# Varying a nanobody against a DUF6538 protein

The target, a DUF6538 domain-containing protein from Sphingomonadaceae (possibly one domain of it): MLKMRLMTHVRRSSDGGFEVRIVVPPDLQSTVGKANLTKRLGRLSMLEANRRAAPVICHFQRVLEQARAGCDDVGPPAQTALPMSRGQT

The starting nanobody, 119 residues long: QVKLEESGGGLVQAGRSLRLSCAASEHTSLLDYMGWFRQAPGKERESVAVIDAILEETSYADSVKGRFTISRDNAKKTLYLQMNSLKPEDTAVYYCAARSVLSNGWDSWGQGTQVTVSS

Predicted starting complex, target first:
Amino acid sequence: MLKMRLMTHVRRSSDGGFEVRIVVPPDLQSTVGKANLTKRLGRLSMLEANRRAAPVICHFQRVLEQARAGCDDVGPPAQTALPMSRGQT
Amino acid sequence: QVKLEESGGGLVQAGRSLRLSCAASEHTSLLDYMGWFRQAPGKERESVAVIDAILEETSYADSVKGRFTISRDNAKKTLYLQMNSLKPEDTAVYYCAARSVLSNGWDSWGQGTQVTVSS
Repeated sequence: MLKMRLMTHVRRSSDGGFEVRIVVPPDLQSTVGKANLTKRLGRLSMLEANRRAAPVICHFQRVLEQARAGCDDVGPPAQTALPMSRGQT
Repeated sequence: QVKLEESGGGLVQAGRSLRLSCAASEHTSLLDYMGWFRQAPGKERESVAVIDAILEETSYADSVKGRFTISRDNAKKTLYLQMNSLKPEDTAVYYCAARSVLSNGWDSWGQGTQVTVSS
């Protein structure tokens, strides 16, 4: 009997469903303006929650990578606005 | 951050239809949600229709359910609002809006397009 496991970054939410939650690294929290990136997936089976989570996790990871690149490009890091230095696809 | 430009507003008789368009200037934007809001004279801005930019799920204000449809063309990065069976009560300035994953709310707004529905 194989045990079902939640993917990294997928957790149960307080309302009985599942959510994606990724901790924002401390050095990016002022740039991002949040301590966590979260998105509810709904009340689903664990298998369905893991499947639905994949695009959300990918998107959040891209968000953090872009925030780190913008932080490196912008001198003062004290502002909470996300720097948008150029259009990206 | 994301620049949004609405089009398609105008004067229309009750019972007829309009389609609003909203062009986004940045195709790689970190959007969580896109939506349409409206503000009638003397009233507060209200949500009309919202689409989840990642999961593509939609929601609507009760007053427009069954009459309005939000949709998105990923290839053109364009958001649409199909407005059928228009009523004088739908008269408002309509705004396209976007919410970034990085924001605490709707952080990008168009300038608005006037929709006037005559009886």

The site combined a helical surface of the target (Val32, Arg52, Pro55, Val56, His59, Phe60, Arg62, Val63, Gln66) with strand residues around Lys39 and a loop bearing Lys34. The binder's CDR1 lay near His59 and Val63, CDR2 faced Lys39 and Arg52, and CDR3 reached Val32 and Lys34. Both chains are numbered sequentially, without an antibody scheme.

All structures and binding effects here, however plausible, were computed and not measured. Mutations were always in the binder, and each variant was compared with the parent sequence, meaning the best design up to that point.

## Variant 1

Predicted binding with Asp52Gly + Leu55Glu + Ser103Phe worsened. No reliable pose emerged. In CDR2, Asp52 had formed a salt bridge with target Lys39, and Leu55 had packed against target Lys39, Arg52 and Val56. In CDR3, Ser103 had made a backbone hydrogen bond to target Lys34. Removing a charge partner and a hydrophobic contact together was probably costly.

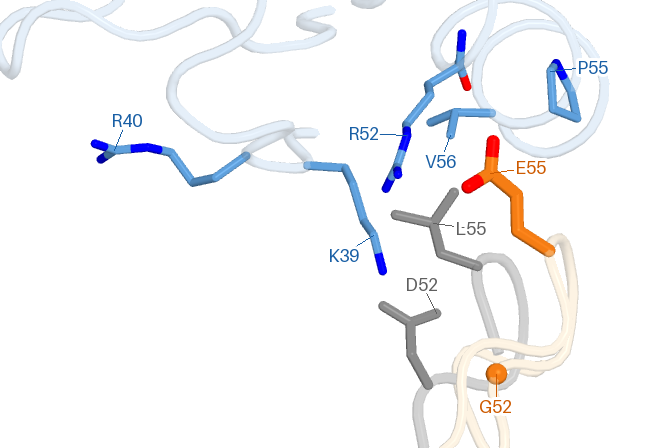
Leu55Glu and Asp52Gly near target Lys39, Arg52 and Val56, with old side chains gray, new ones orange and target residues blue. Only one of the repeated predictions is pictured each time, with dashes for its possible hydrogen bonds; some don't hold up in repeat predictions, and the text doesn't count them.

## Variant 2

With Leu30Ile + Leu55Phe, binding was likely to be better. In CDR1, Ile30 kept leucine's contact with target Val63 but not Gln66, while Phe55 covered the same target residues as Leu55. Both positions stayed hydrophobic, and the contacts did not explain the gain. The pair was carried forward.

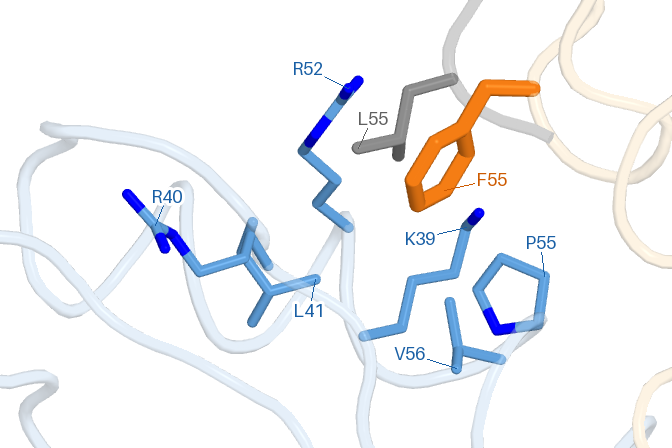
Leu55Phe beside target Lys39, Arg52 and Val56.

## Variant 3

The computed outcome for Ile54Gln + Val101His + Ser103Gln was a large loss. The binder could not be placed confidently. Ile54 had rested on target Lys39 and His59, and Val101 on target Leu37 and Phe60, while the backbones of Val101 and Ser103 bonded to target Lys34. Polar replacements plausibly suited those packing surfaces poorly.

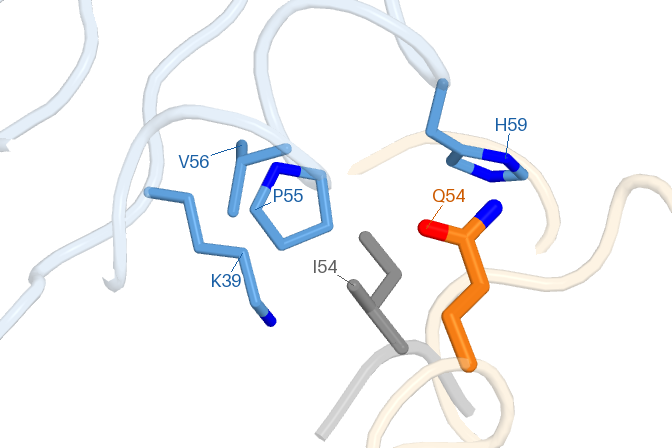
Ile54Gln, laid onto the parent's pose, near target Lys39, Pro55, Val56 and His59.

## Variant 4

Modelled binding with Trp106Phe held about level. Neither aromatic side chain at this CDR3 position made a lasting contact with the target, which probably explains the indifference. Trp106 stayed.

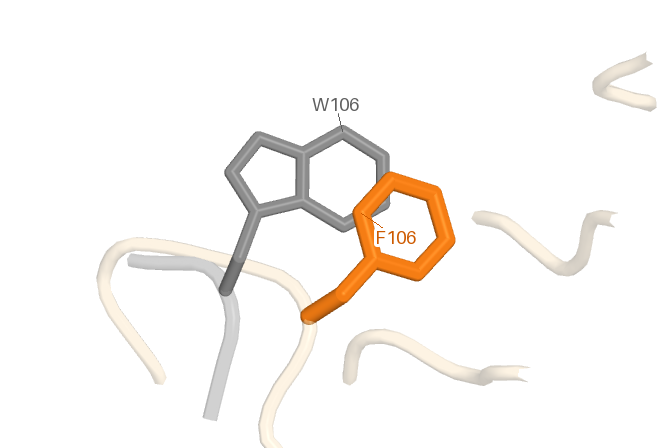
Trp106Phe, with no target residue close enough to draw.

## Variant 5

With Asp32Glu, binding was expected to be better. Asp32, in CDR1, had only grazed target Lys39, whereas Glu32 packed against it and formed a salt bridge. The extra methylene apparently brought the carboxylate within reach of the amine. Glu32 joined the parent sequence.

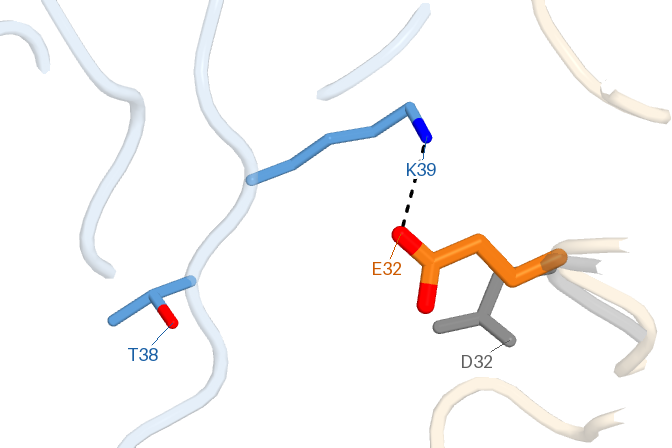
Asp32Glu beside target Thr38 and Lys39.

## Variant 6

Against that parent, Asp52Glu gave a large predicted loss. Glu52 kept the salt bridge to target Lys39 and added packing there, and Ile30 picked up target Gln66, but Glu32 stopped packing on the lysine. The lengthening that helped at position 32 may have crowded this spot, so charge alone was not enough.

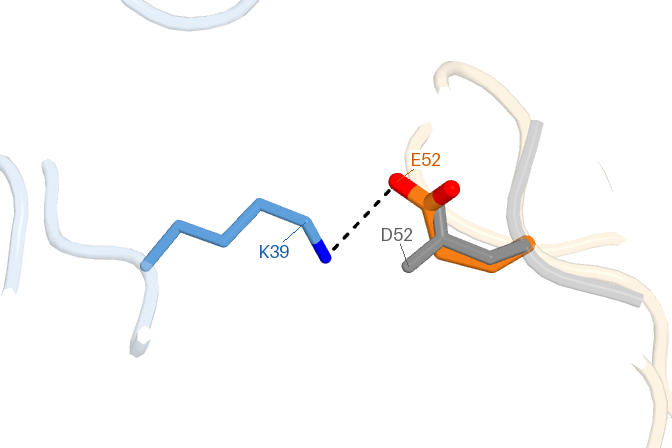
Asp52Glu beside target Lys39.

## Variant 7

Computed binding with Ile54Val + Phe55Met worsened sharply. Val54 still met target Pro55, Val56 and His59 but no longer reached Lys39, while Met55 kept phenylalanine's partners. The pose shifted, and Glu32 also lost its packing on that lysine. A looser fit around it seemed a likely cause, though neither mutation was tested alone.

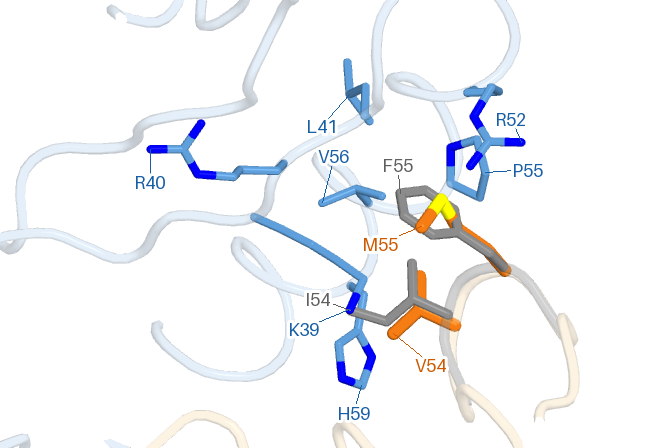
Phe55Met and Ile54Val near target Lys39, Arg52, Val56 and His59, with the old binder laid onto the new pose.

## Variant 8

With Ile54Lys, binding was likely to be far poorer. No dependable pose was found. Isoleucine had sat among target Lys39, Pro55, Val56 and His59, so lysine presumably both spoiled a hydrophobic fit and brought positive charge next to Lys39.

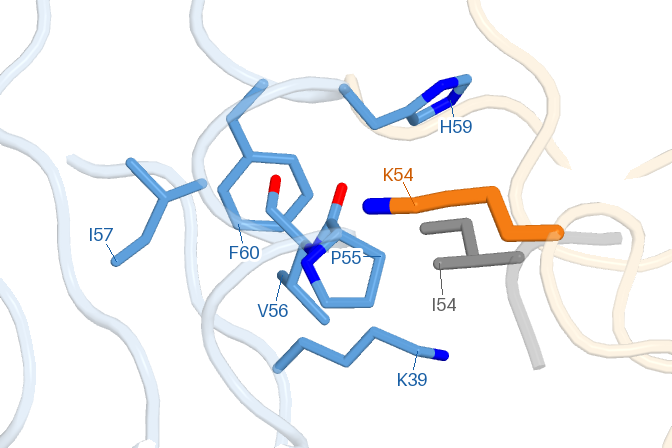
Ile54Lys, laid onto the parent's pose, near target Lys39, Pro55, Val56 and His59.

## Variant 9

The modelled outcome for Asp52Tyr + Phe55Tyr was a large loss. Tyr52 traded the salt bridge for packing on target Lys39 and Val56, and Tyr55 kept target Arg52 and Val56 but left Lys39. Binder Glu57 gained a bridge to that lysine, but Glu32 lost both its bridge and its packing, and Ser29 lost a hydrogen bond to target Gln66. The added bulk seemed to disrupt the acidic cluster around the lysine.

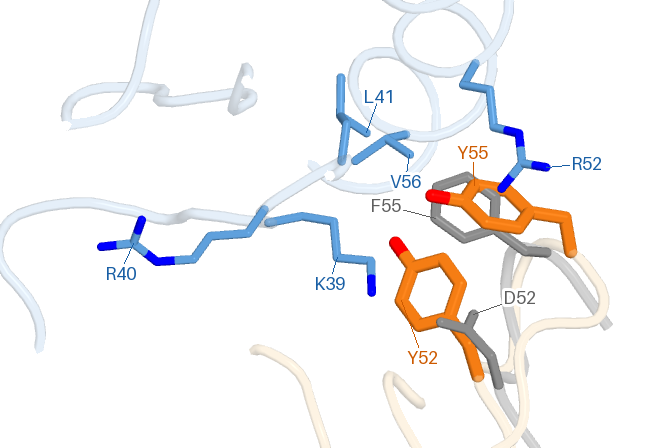
Phe55Tyr and Asp52Tyr near target Lys39, Arg52 and Val56.

## Variant 10

Predicted binding with Leu102Ile improved. In CDR3, leucine had touched target Val32 and Val63, whereas isoleucine touched only Val32. A backbone hydrogen bond to target His59 also passed from Leu31 to Ile30. These contacts offered no clear explanation, though β-branching may have steadied the loop. Ile102 was kept.

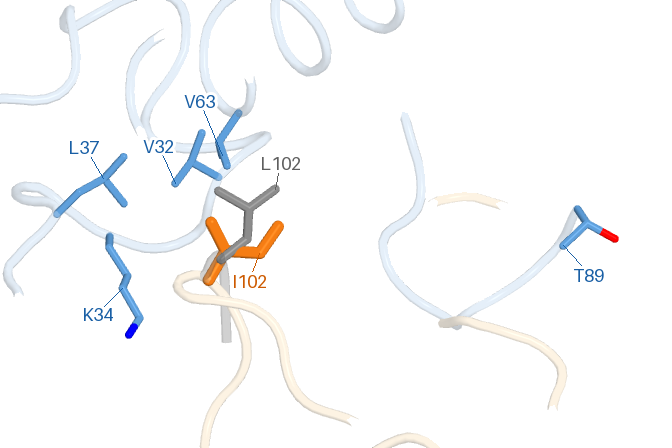
Leu102Ile near target Val32, Lys34, Leu37 and Val63.

## Variant 11

With Glu32Ile + Ile102Leu + Asn104Leu, binding was expected to be much poorer. The pose became uncertain. Isoleucine could not replace Glu32's salt bridge to target Lys39, and Leu102 undid the previous gain beside target Val32. Asn104 had only brushed target Lys34, so its part was unclear.

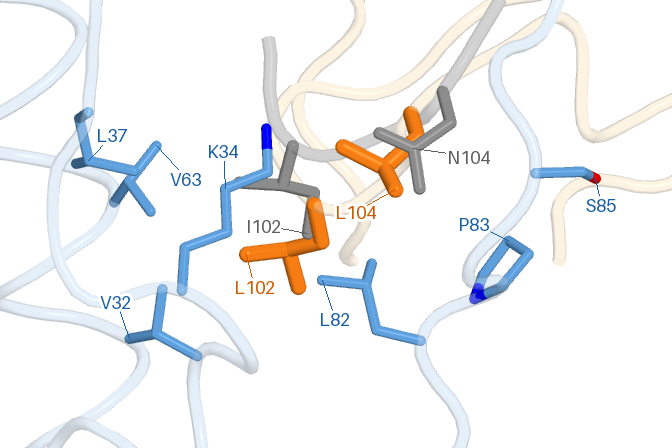
Ile102Leu and Asn104Leu near target Val32, Lys34, Leu37 and Val63.

## Variant 12

Relative to the parent sequence, Glu57Asp was a computed loss. The shorter CDR2 acid still formed a salt bridge with target Arg52, but Ile30 lost its backbone hydrogen bond to target His59. Keeping the bridge with less reach may have tugged the binder slightly out of place.

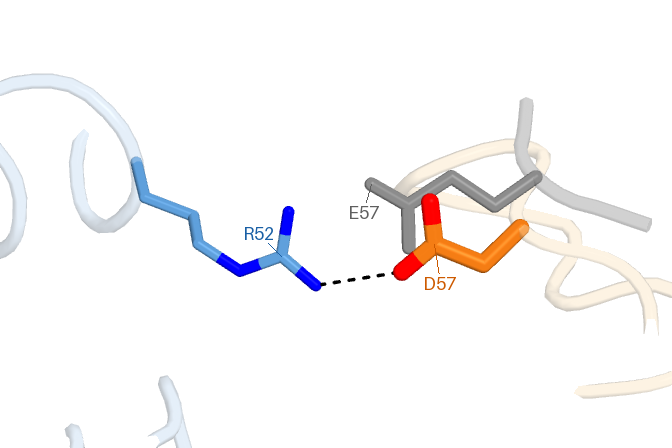
Glu57Asp beside target Arg52.

## Variant 13

Modelled binding with Ser29Gln + Phe55Leu + Glu57Asp improved. Leu55 kept phenylalanine's partners, and Asp57 kept the bridge to target Arg52. Gln29 made no steady contact, and the backbone hydrogen bonds from positions 29 and 30 to target His59 disappeared. In exchange, Thr28 gained a backbone hydrogen bond to target Gln66, and Ile30 packed on target His59 and Arg62.

This reseating of CDR1 may have supplied the gain. Glu57Asp had been unfavorable alone, so its effect apparently depended on, or was outweighed by, the other mutations. All three were carried forward.

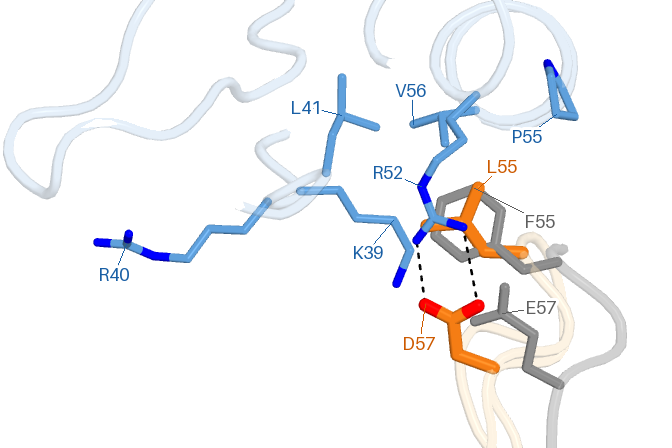
Phe55Leu and Glu57Asp near target Lys39, Arg52 and Val56.

## Variant 14

With Ile54Ser + Ile102Gln + Ser103Gly, binding was likely to be far poorer. Ser54 kept target Val56 and His59 but lost Lys39 and Pro55, and Gln102 touched target Val63 instead of Val32. Gly103, like serine, hardly met target Lys34. Leu31 regained its backbone bond to target His59, which seemingly could not offset the loss of hydrophobic side chains.

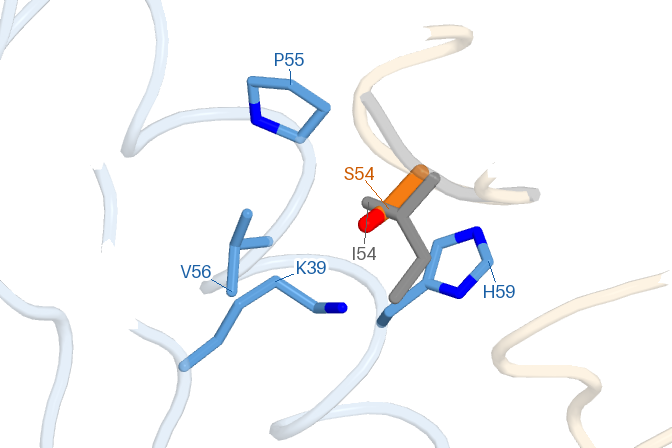
Ile54Ser near target Lys39, Pro55, Val56 and His59.

## Variant 15

The predicted outcome for Leu55Phe + Asp57Phe was a large loss. Phe55 kept leucine's partners, but Phe57 merely packed on target Arg52 where aspartate had paired with its charge. The pose moved, Tyr33 lost a hydrogen bond to target Lys39, and Ile54 left target Pro55 and Val56. Since earlier parents had carried Phe55, position 57 was the likelier cause.

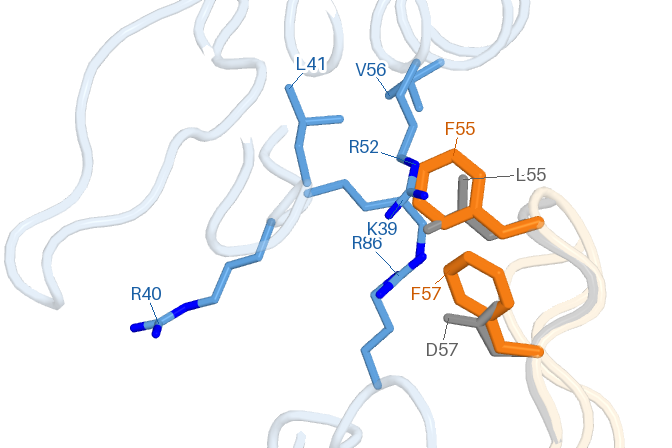
Leu55Phe and Asp57Phe near target Lys39, Arg52 and Val56, with the old binder laid onto the new pose.

## Variant 16

Computed binding with Ile30Ser + Ile102Phe worsened. Ile30 had packed against target His59, Arg62, Val63 and Gln66, whereas serine only skimmed His59 and Val63. Phe102 added target Val63 to its contact with Val32. The pose shifted, with Thr28 losing its backbone bond to target Gln66 and Leu31 gaining one to target His59. Thinner CDR1 packing was a plausible cause.

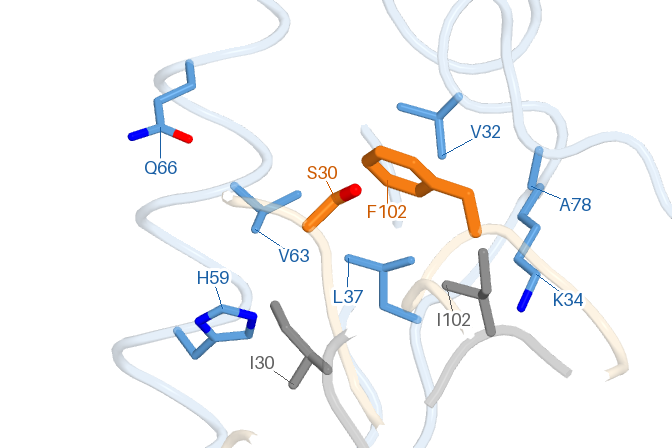
Ile102Phe and Ile30Ser near target Val32, His59, Val63 and Gln66.

## Variant 17

With Leu55Val + Ser103Lys, binding was expected to be much poorer. The shorter Val55 kept target Arg52 but lost Lys39 and Val56. Lys103, replacing a serine that made little contact, hydrogen-bonded to the backbone of target Ser30 and Val32 and packed on Val32 and Gly33. The binder shifted, separating Tyr33 from target Lys39 and Ile54 from target Pro55. The new CDR3 contacts apparently did not make up for those lost.

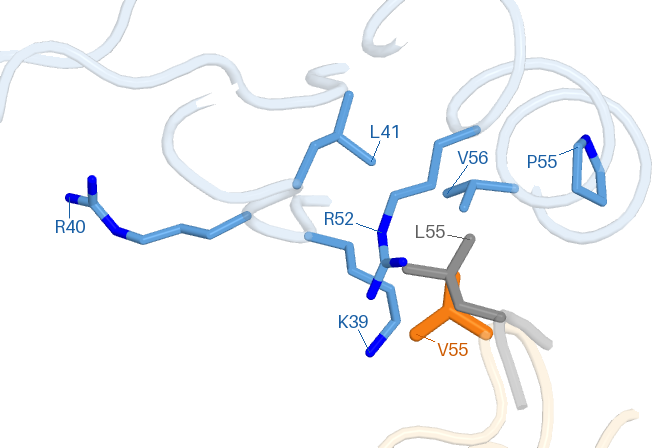
Leu55Val near target Lys39, Arg52 and Val56.

## Variant 18

The modelled outcome for Asp52Ser + Ser103Asp was a large loss. No convincing pose remained. An acid near target Lys34, which Ser103 had scarcely touched, might have seemed complementary, but Ser52 could not form the salt bridge to target Lys39. That was the likelier problem, given the other substitutions at position 52.

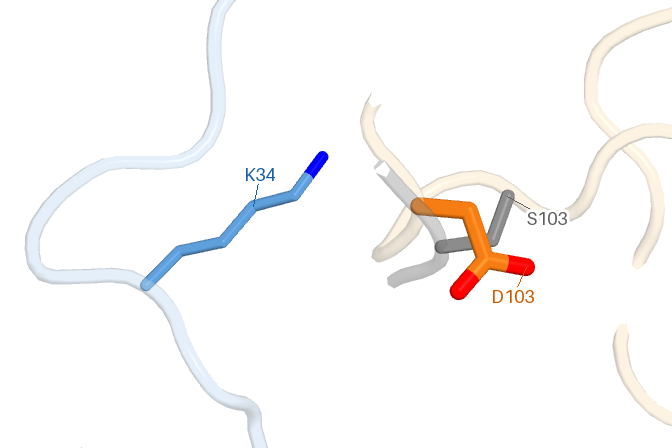
Ser103Asp, laid onto the parent's pose, beside target Lys34.

## Variant 19

Predicted binding with Ile30Ser worsened. Serine again gave up most of isoleucine's packing on the target helix, and the backbone bond from Thr28 to target Gln66 gave way to one from Leu31 to target His59. Val101 also moved from target Val63 to Leu37. Ile30Ser was thus sufficient for a loss without Ile102Phe, probably because serine was too small and polar for this surface.

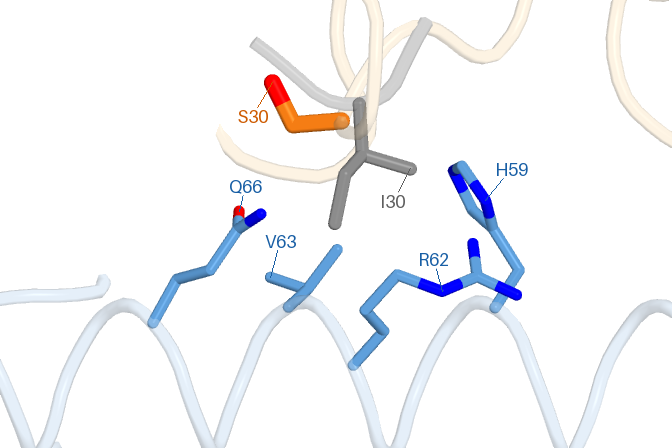
Ile30Ser near target His59, Arg62, Val63 and Gln66.

## The best design and what the target favors

Variant 13 was the best overall, with a confidently modelled interface and predicted binding far better than the start. It carried Ser29Gln + Leu30Ile + Asp32Glu + Glu57Asp + Leu102Ile, with position 55 back at leucine.

Its sequence: QVKLEESGGGLVQAGRSLRLSCAASEHTQILEYMGWFRQAPGKERESVAVIDAILEDTSYADSVKGRFTISRDNAKKTLYLQMNSLKPEDTAVYYCAARSVISNGWDSWGQGTQVTVSS

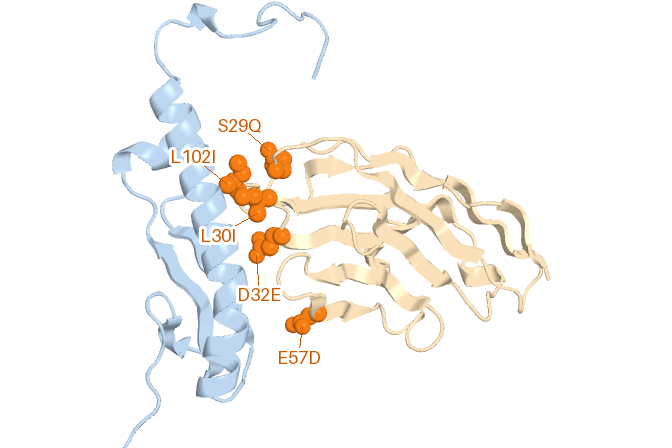
The final complex, target pale blue and binder pale orange, with side chains that differ from the start as orange spheres.

The predictions favored acids of the proper length around target Lys39: glutamate at binder position 32 and aspartate at 52, supported by a hydrogen bond from Tyr33. Target Arg52 called for an acid at position 57, with the preferred length apparently depending on context.

They also favored hydrophobic packing: Ile54 against target Lys39, Pro55, Val56 and His59, leucine or phenylalanine at 55, and Ile30 along the helix from His59 to Gln66. In CDR3, Ile102 met target Val32, while Val101 packed on target Phe60 and Val63 and bonded to Lys34 through its backbone.

The changes to avoid, on these predictions, were replacing Asp52, even with glutamate, putting lysine at 54, and putting serine at 30. Smaller or polar residues at 54, valine at 55 and removal of the acid at 32 or 57 also fared badly, although only in combination with other mutations.